User: The target is a lasso peptide biosynthesis PqqD family chaperone from Cellulosilyticum.

Target sequence: MKKEKKLFGKEQLTLQSIVIQKKEMYLTDLDEDKVMMDLDSGNYYALNSVGASIWEAIEEAISIEAVVQKLMDEYEVEQDVCTSQVINYLQLLYNSDLIMSMN

Starting nanobody, numbered sequentially along the chain: QVQLQESGGGLVQTGGSLRLSCKASGRISGLNEVAWSRQAPGKQREFVASIFTATGDTYYSGSVKGRFTVSRDNAKETVYLQMNDLKPEDSAVYYCAASSGLSLERRDDYYDYWGRGTQVTVSS

Structure prediction before any mutation:
Amino acid sequence: MKKEKKLFGKEQLTLQSIVIQKKEMYLTDLDEDKVMMDLDSGNYYALNSVGASIWEAIEEAISIEAVVQKLMDEYEVEQDVCTSQVINYLQLLYNSDLIMSMN
Amino acid sequence: QVQLQESGGGLVQTGGSLRLSCKASGRISGLNEVAWSRQAPGKQREFVASIFTATGDTYYSGSVKGRFTVSRDNAKETVYLQMNDLKPEDSAVYYCAASSGLSLERRDDYYDYWGRGTQVTVSS
């Protein structure tokens, strides 16, 4: 018997997952920070420089593995650390309906 | 706008167990990671363990791996640190910390929110 696990109501992303920004999301400056707003829920999310780089990288459909590689090209970071941080952050965005996953 | 409150610290004998709690309140929907750090007198604060809110993935420092377990309540407002097989070296003030962003480098400056800490003392 195969077990399917759903955590937090959505499928878990993998390195092979293809992701893209959801249309109708708005990025705005608030003071010195960047803020991404979801007008439907009233939630907002702060973007630091790494978060902004990820957001830009997923403007067009891209695999999470490719996002990790892009960050590895820009930053001095170990691959397992980068992979972990990127997947967990994108999962947060996905669970919050800020990004889409494509088959 | 996030407040973190630790509880559950105390005095325990070597080999004993203790469970810490971190209650989060405020605008917590955007939190990405909740972590435990500790600081012993005269030493630098060090990472202990963390859990990611979206996946439930956990990470442990080498000194606590296999003995400590971080978990999250289904209500998603409380994170626990179960500490087993405690040693005198585990004596420290334990802090709960949280971040809404991510970091590819050092974790020290990554956490935006910190609790006031709870003392854990492990006696011989």
């Amino acid at each position: 018997m195969k077990k399917e696990k759903k955590l937090f109501g959505k499928e878990q992303l993998t390195l092979q997952s293809i992701v893209i920004q959801k249309k109708e999301m708005y990025l705005t400056d608030l003071d010195e920070d960047k803020v991404m707003m979801d007008l439907d829920s009233g939630n907002y999310y702060a973007l630091n420089s790494v978060g902004a780089s990820i957001w830009e990288a997923i403007e067009e459909a891209i695999s999470i593995e490719a996002v990790v590689q892009k960050l590895m090209d820009e930053y001095e970071v170990e691959q397992d650390v980068c992979t972990s941080q990127v997947i967990n952050y994108l999962q947060l965005l996905y669970n919050s309906d800020l990004i889409m996953s494509m088959n | 706008q996030v407040q973190l409150q630790e509880s559950g610290g105390g005095l325990v004998q070597t080999g004993g167990s203790l469970r810490l709690s971190c209650k989060a309140s405020g605008r917590i929907s955007g939190l990405n990671e909740v972590a435990w750090s500790r600081q012993a007198p005269g030493k630098q604060r060090e990472f202990v363990a963390s859990i990611f809110t979206a996946t439930g993935d956990t990470y442990y420092s080498g000194s606590v791996k296999g003995r400590f377990t971080v978990s999250r309540d289904n209500a998603k407002e409380t994170v626990y640190l179960q500490m087993n097989d405690l040693k005198p070296e585990d004596s420290a003030v334990y802090y709960c910390a949280a971040s809404s962003g991510l970091s590819l480098e050092r974790r020290d400056d990554y956490y935006d929110y910190w609790g006031r800490g709870t003392q854990v003392t492990v006696s011989s």

Reply: Every structure and effect on binding here is a computational judgment, drawn from a model's assessment of the predicted interface rather than from measurement.

User: What does T55->Y do in the binder's CDR2?

Reply: T55 hydrogen bonds to target N88 and rests against N88 and Q91. The variant is expected to be a much weaker binder. It has no reliable pose, but tyrosine probably cannot reproduce threonine's short-reach hydrogen bond. The starting design remains the baseline.

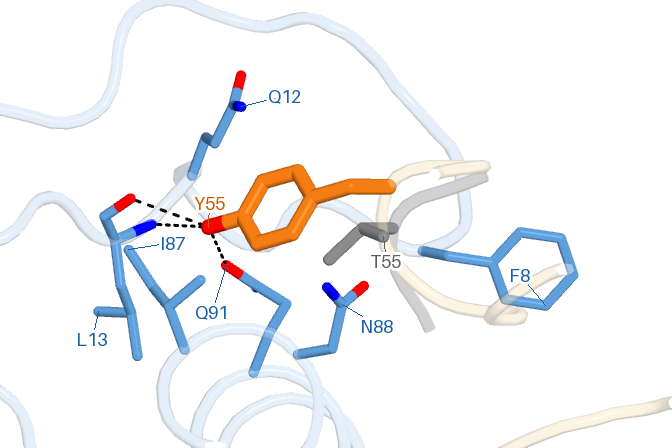
T55->Y beside target I87, N88 and Q91, with the old side chain gray, the new one orange and target residues blue. Each close-up shows one of several predicted models, with close polar atoms joined by dashes; the discussion ignores those that don't recur across predictions.

User: What about L102->H in CDR3?

Reply: L102 sits among target V50, I54, Q85 and Y89, with a backbone hydrogen bond to N48. Predicted binding is reduced. The model cannot place this variant with confidence, though a polar ring plausibly suits this largely hydrophobic pocket poorly.

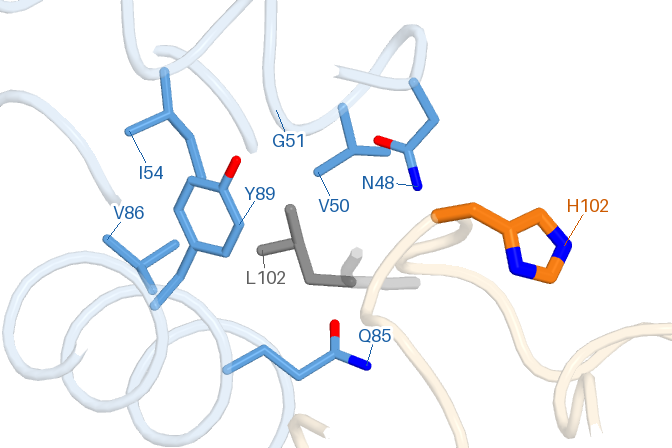
L102->H among target V50, I54, Q85 and Y89.

User: And R27->S in CDR1?

Reply: R27 only grazes target Y44. Predicted binding is essentially unchanged, and the baseline keeps arginine. Serine makes no lasting contact, suggesting that this position contributes little in this pose.

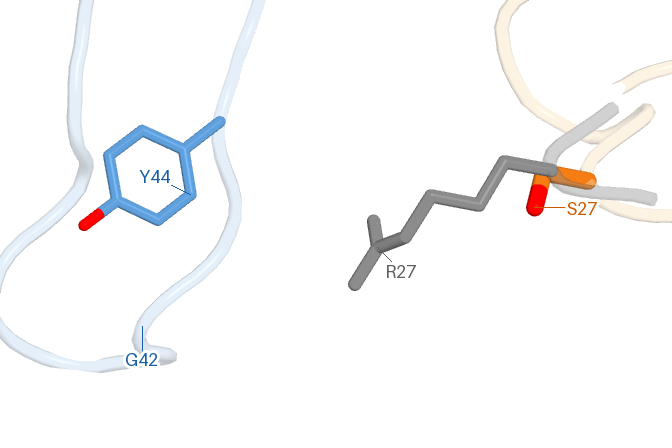
R27->S near target G42 and Y44.

User: How does N32->K fare in the same loop?

Reply: N32 lies against target L92. The predicted effect is strongly negative. No dependable pose emerges, so it is only an inference that a long, charged side chain fits badly beside that leucine.

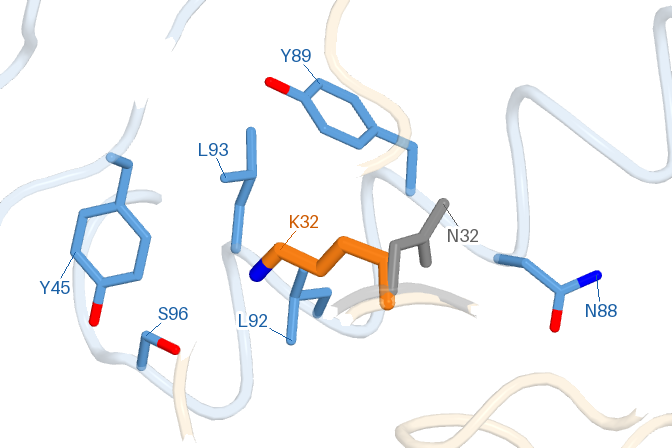
N32->K laid onto the earlier design's pose, near target Y45, Y89 and L92.

User: What happens with L102->I?

Reply: Leucine occupies the pocket of target V50, I54, Q85 and Y89. This mutation is expected to enhance affinity, and it enters the baseline. Isoleucine keeps the same neighbors and the backbone bond to target N48, so the contacts do not explain the gain. Branching at the beta carbon, next to the backbone, may steady the loop.

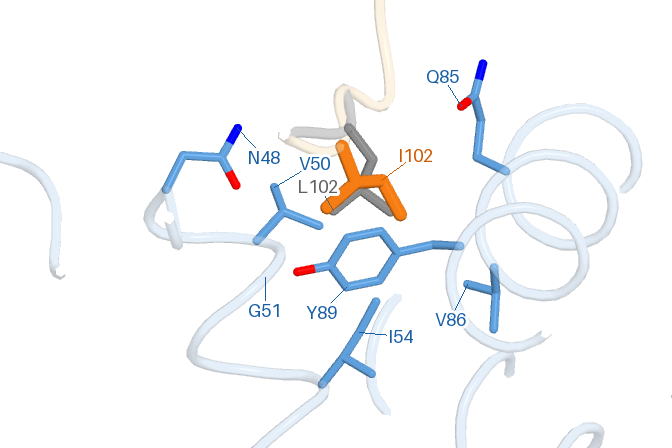
L102->I with target N48, V50, I54 and Y89.

User: What about G30->L/I102->V together?

Reply: G30, in CDR1, just brushes target L92, while I102 fills the pocket by target V50. Predicted binding is improved, and both mutations carry forward. L30 reaches target Y45, L92 and S96, V102 keeps the pocket contacts except target Q85, and binder S100 gains a hydrogen bond to the backbone of target A46. The added hydrophobic packing may help, but this variant cannot separate the two mutations.

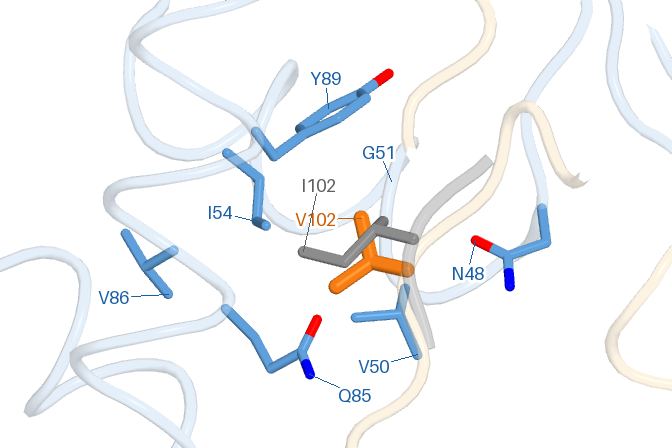
I102->V among target V50, I54, Q85 and Y89.

User: And V102->W?

Reply: V102 contacts target V50, I54 and Y89, and its backbone bonds to N48. Tryptophan is expected to reduce affinity sharply. It also reaches target L71, Q85 and V86, but the N48 bond disappears. The bulky ring probably pushes the loop out of position, at a cost the extra contacts cannot repay.

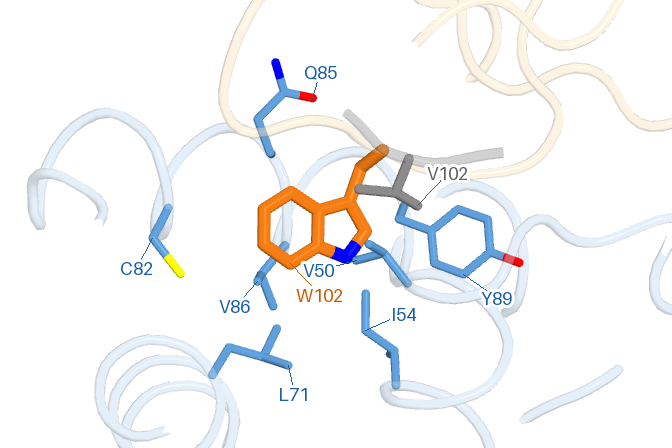
V102->W among target V50, L71, V86 and Y89.

User: What does A54->N/S100->A do?

Reply: A54, in CDR2, touches target Q91 and L92, and S100, in CDR3, bonds to the backbone of target A46. Predicted binding is greatly reduced. N54 gains a hydrogen bond to target N95 but leaves Q91, A100 lacks the hydroxyl for its former bond, and binder L30 slips off target L92 and S96. Either mutation could be responsible.

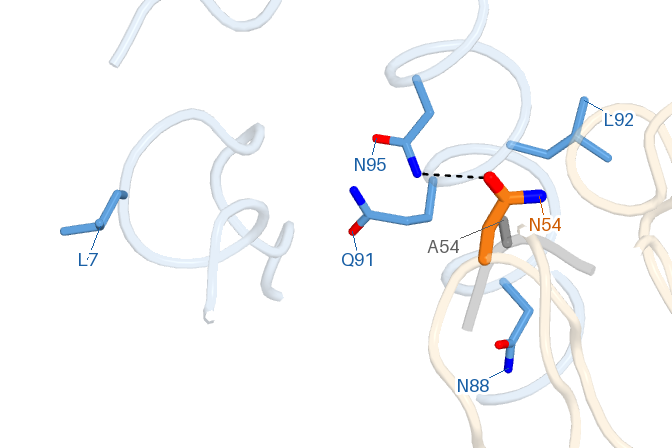
A54->N beside target Q91, L92 and N95.

User: How about L30->V?

Reply: L30 spans target Y45, L92 and S96. The variant is expected to be a weaker binder. Valine trades target S96 for N43 and forms a backbone bond with Y44. Meanwhile, binder S100 loses target A46, and binder N32 loses target Y89. The shorter side chain may draw CDR1 into a position that unsettles its neighbors.

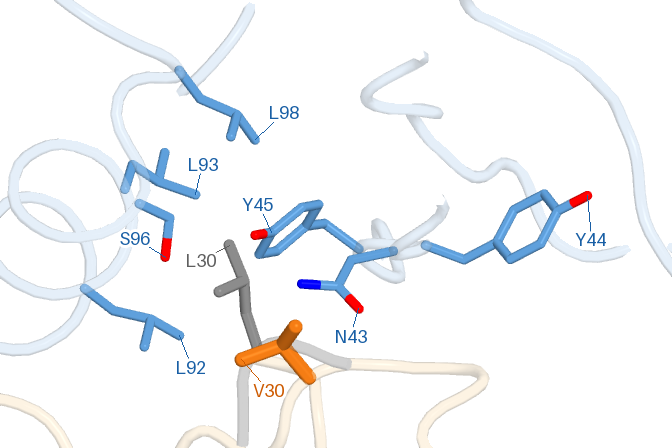
L30->V near target N43, Y44, Y45 and L92.

User: And L30->I?

Reply: This replaces the same leucine on target Y45, L92 and S96. The predicted effect is negative. Isoleucine holds the first two but misses S96, and binder S100 again loses its bond to target A46. Leucine's shape seems to suit this patch better than beta branching does.

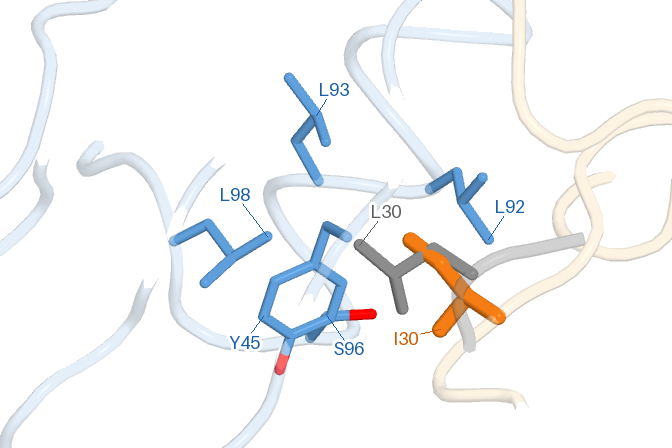
L30->I near target Y45, L92 and S96.

User: What if V102->L restores the original residue?

Reply: Valine sits against target V50, I54 and Y89. The reversal is expected to reduce affinity. Leucine keeps these and adds target Q85, but binder L30 loses target L92 and S96. Together with the isoleucine result, this suggests that position 102 prefers a beta-branched residue.

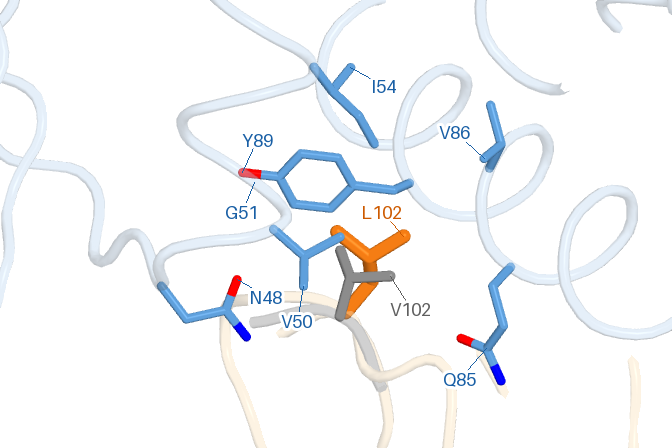
V102->L among target V50, I54, Q85 and Y89.

User: What about N32->T/G101->D?

Reply: In this baseline N32 contacts target Y89 and L92, while G101, in CDR3, skims target N48. The pair is expected to make a far weaker binder. T32 hardly meets target L92, and D101 only brushes target A46 and N48. Binder S103 gains a backbone bond to target Q85, but binder L30 loses its whole patch. Altered CDR1 packing or the loss of glycine's flexibility could be the cause.

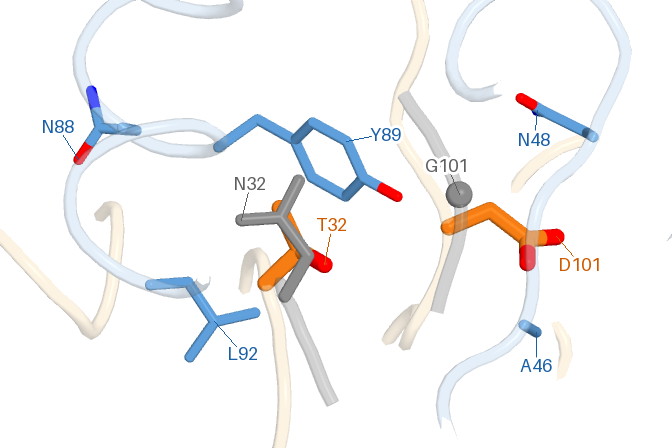
N32->T/G101->D with target A46, N48, Y89 and L92.

User: How does L104->Y fare in CDR3?

Reply: L104 nestles among target V50, L71, Y75, V77, C82 and Q85. Predicted binding is reduced. Tyrosine exchanges target L71 for V81, binder S103 gains a backbone bond to target Q85, and binder S100 loses target A46. The larger ring probably displaces the loop.

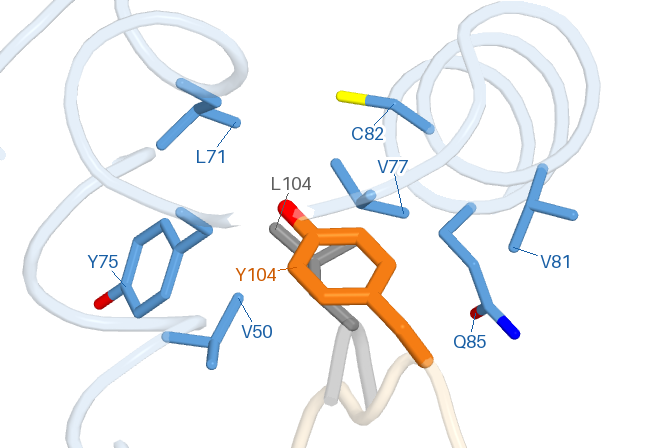
L104->Y among target V50, L71, Y75, V77 and V81.

User: And L30->M/S100->A?

Reply: L30 covers target Y45, L92 and S96, and S100 bonds to the backbone of target A46. Together the mutations have a negative predicted effect. Methionine lies on target Y45 and L98, alanine cannot make serine's bond, and binder N32 leaves target Y89. New CDR3 contacts with target G51 and Q85 apparently do not compensate, and neither mutation can be blamed alone.

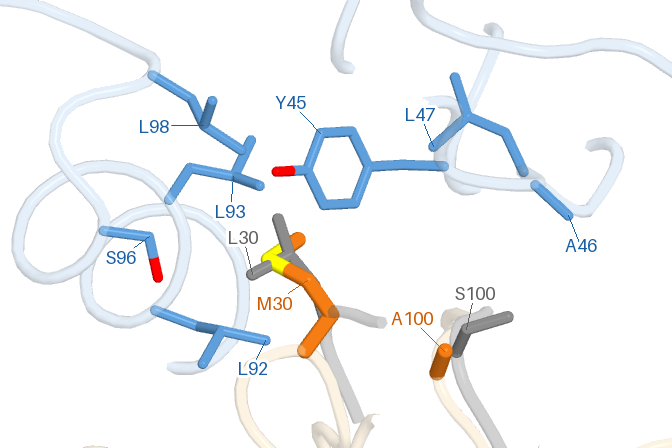
L30->M/S100->A near target Y45, A46, L92 and L98.

User: What does A54->Y do?

Reply: Alanine's methyl group touches target Q91 and L92. The variant is expected to be a stronger binder and becomes the baseline. Tyrosine keeps both contacts, adds target F8 and N95, and makes a backbone hydrogen bond to Q12. The pose shifts, bringing binder R27 to target N43 and binder V102 to target Q85, while CDR1 gives up some packing around target Y89, L92 and S96. The ring probably helps by covering surface that alanine cannot reach.

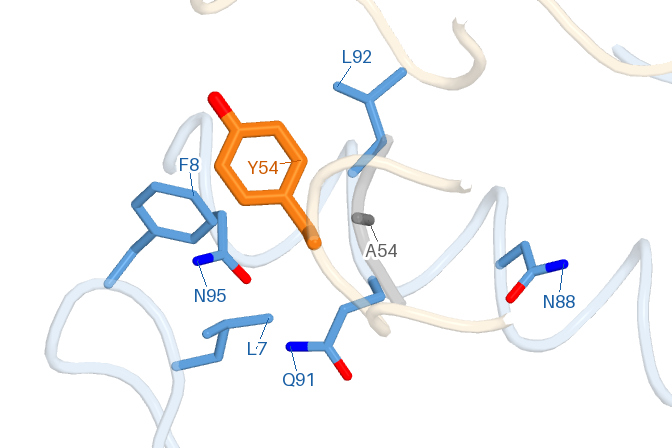
A54->Y beside target F8, Q91, L92 and N95.

User: What about Y54->S/D57->G in CDR2?

Reply: Y54 bridges target F8 and Q12 to Q91, L92 and N95, while D57 makes only glancing contact with target N88. Predicted binding is sharply reduced. Serine retains target Q91 and L92 and bonds to the N88 backbone, but loses the rest, and G57 has no stable contact. The pose moves, and binder R27 loses target N43. Removing the ring is a likely cause, although the glycine may contribute.

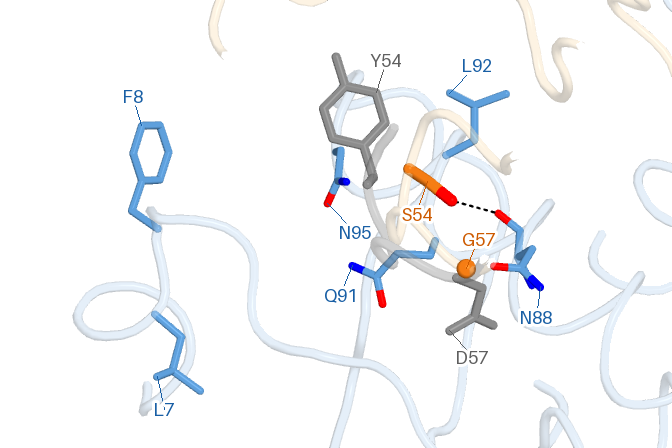
Y54->S/D57->G near target F8, N88, Q91 and N95.

User: And R27->T/V102->R?

Reply: R27 now hydrogen bonds to target N43 and the S41 backbone, and V102 sits among target V50, I54, Q85 and Y89. The predicted effect is strongly negative, with no trustworthy pose. Burying a charge in that pocket is probably costly, but losing the R27 bonds could matter too.

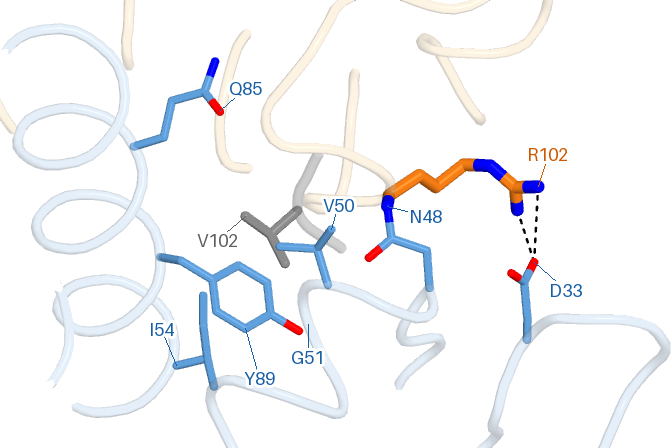
V102->R among target N48, V50, I54 and Y89.

User: How does F52->L fare in CDR2?

Reply: F52 leans on target N88. The mutation is expected to reduce affinity. Leucine touches target S84, Q85 and N88, and binder N32 gains contacts with target N88 and Y89. However, binder R27, Y54 and T55 lose their hydrogen bonds to target N43, Q12 and N88, respectively. The phenyl ring may hold the binder in an orientation that supports those bonds.

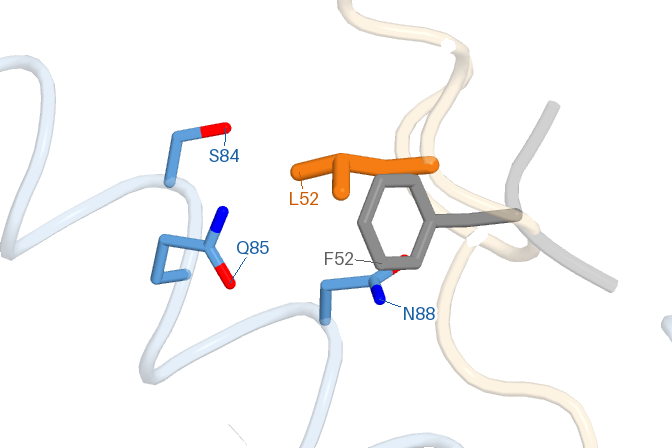
F52->L beside target S84, Q85 and N88.

User: Which design comes out best overall?

Reply: The one carrying G30->L/A54->Y/L102->V, which has a confidently modelled interface and is expected to be a much stronger binder than the starting nanobody.

Its sequence is: QVQLQESGGGLVQTGGSLRLSCKASGRISLLNEVAWSRQAPGKQREFVASIFTYTGDTYYSGSVKGRFTVSRDNAKETVYLQMNDLKPEDSAVYYCAASSGVSLERRDDYYDYWGRGTQVTVSS

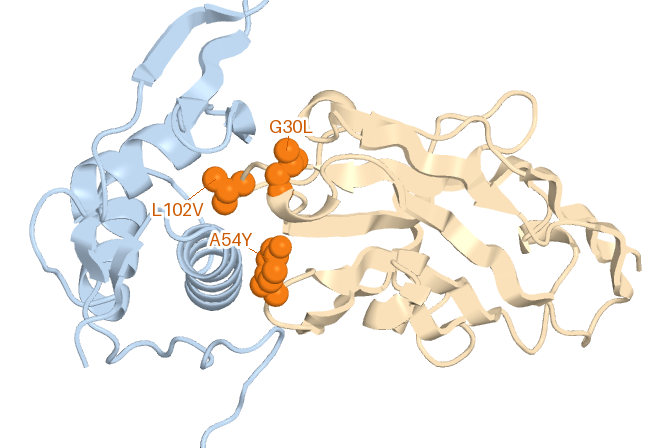
The final complex, with the target pale blue, the binder pale orange and side chains that differ from the start as orange spheres.

User: What does this target want from a binder?

Reply: In CDR3, the predictions favor a compact, beta-branched hydrophobic residue at 102, valine or isoleucine, in the pocket of target V50, I54 and Y89, with its backbone bonded to N48. They prefer leucine to tyrosine at binder 104, against target Y75 and V77. Binder S100 appears useful for its bond to target A46, though it is never mutated alone.

In CDR2, they favor tyrosine at 54, reaching from target Q91 and L92 to F8, with binder F52 and T55 holding target N88. In CDR1, they favor leucine at 30 on target Y45 and asparagine at 32 beside target L92.

The predictions argue against bulky or polar residues at binder 102, tyrosine at 55, lysine at 32 and beta branching at 30. They also tend to disfavor new contacts that come at the cost of the existing hydrogen bonds to target A46, N48 or N88.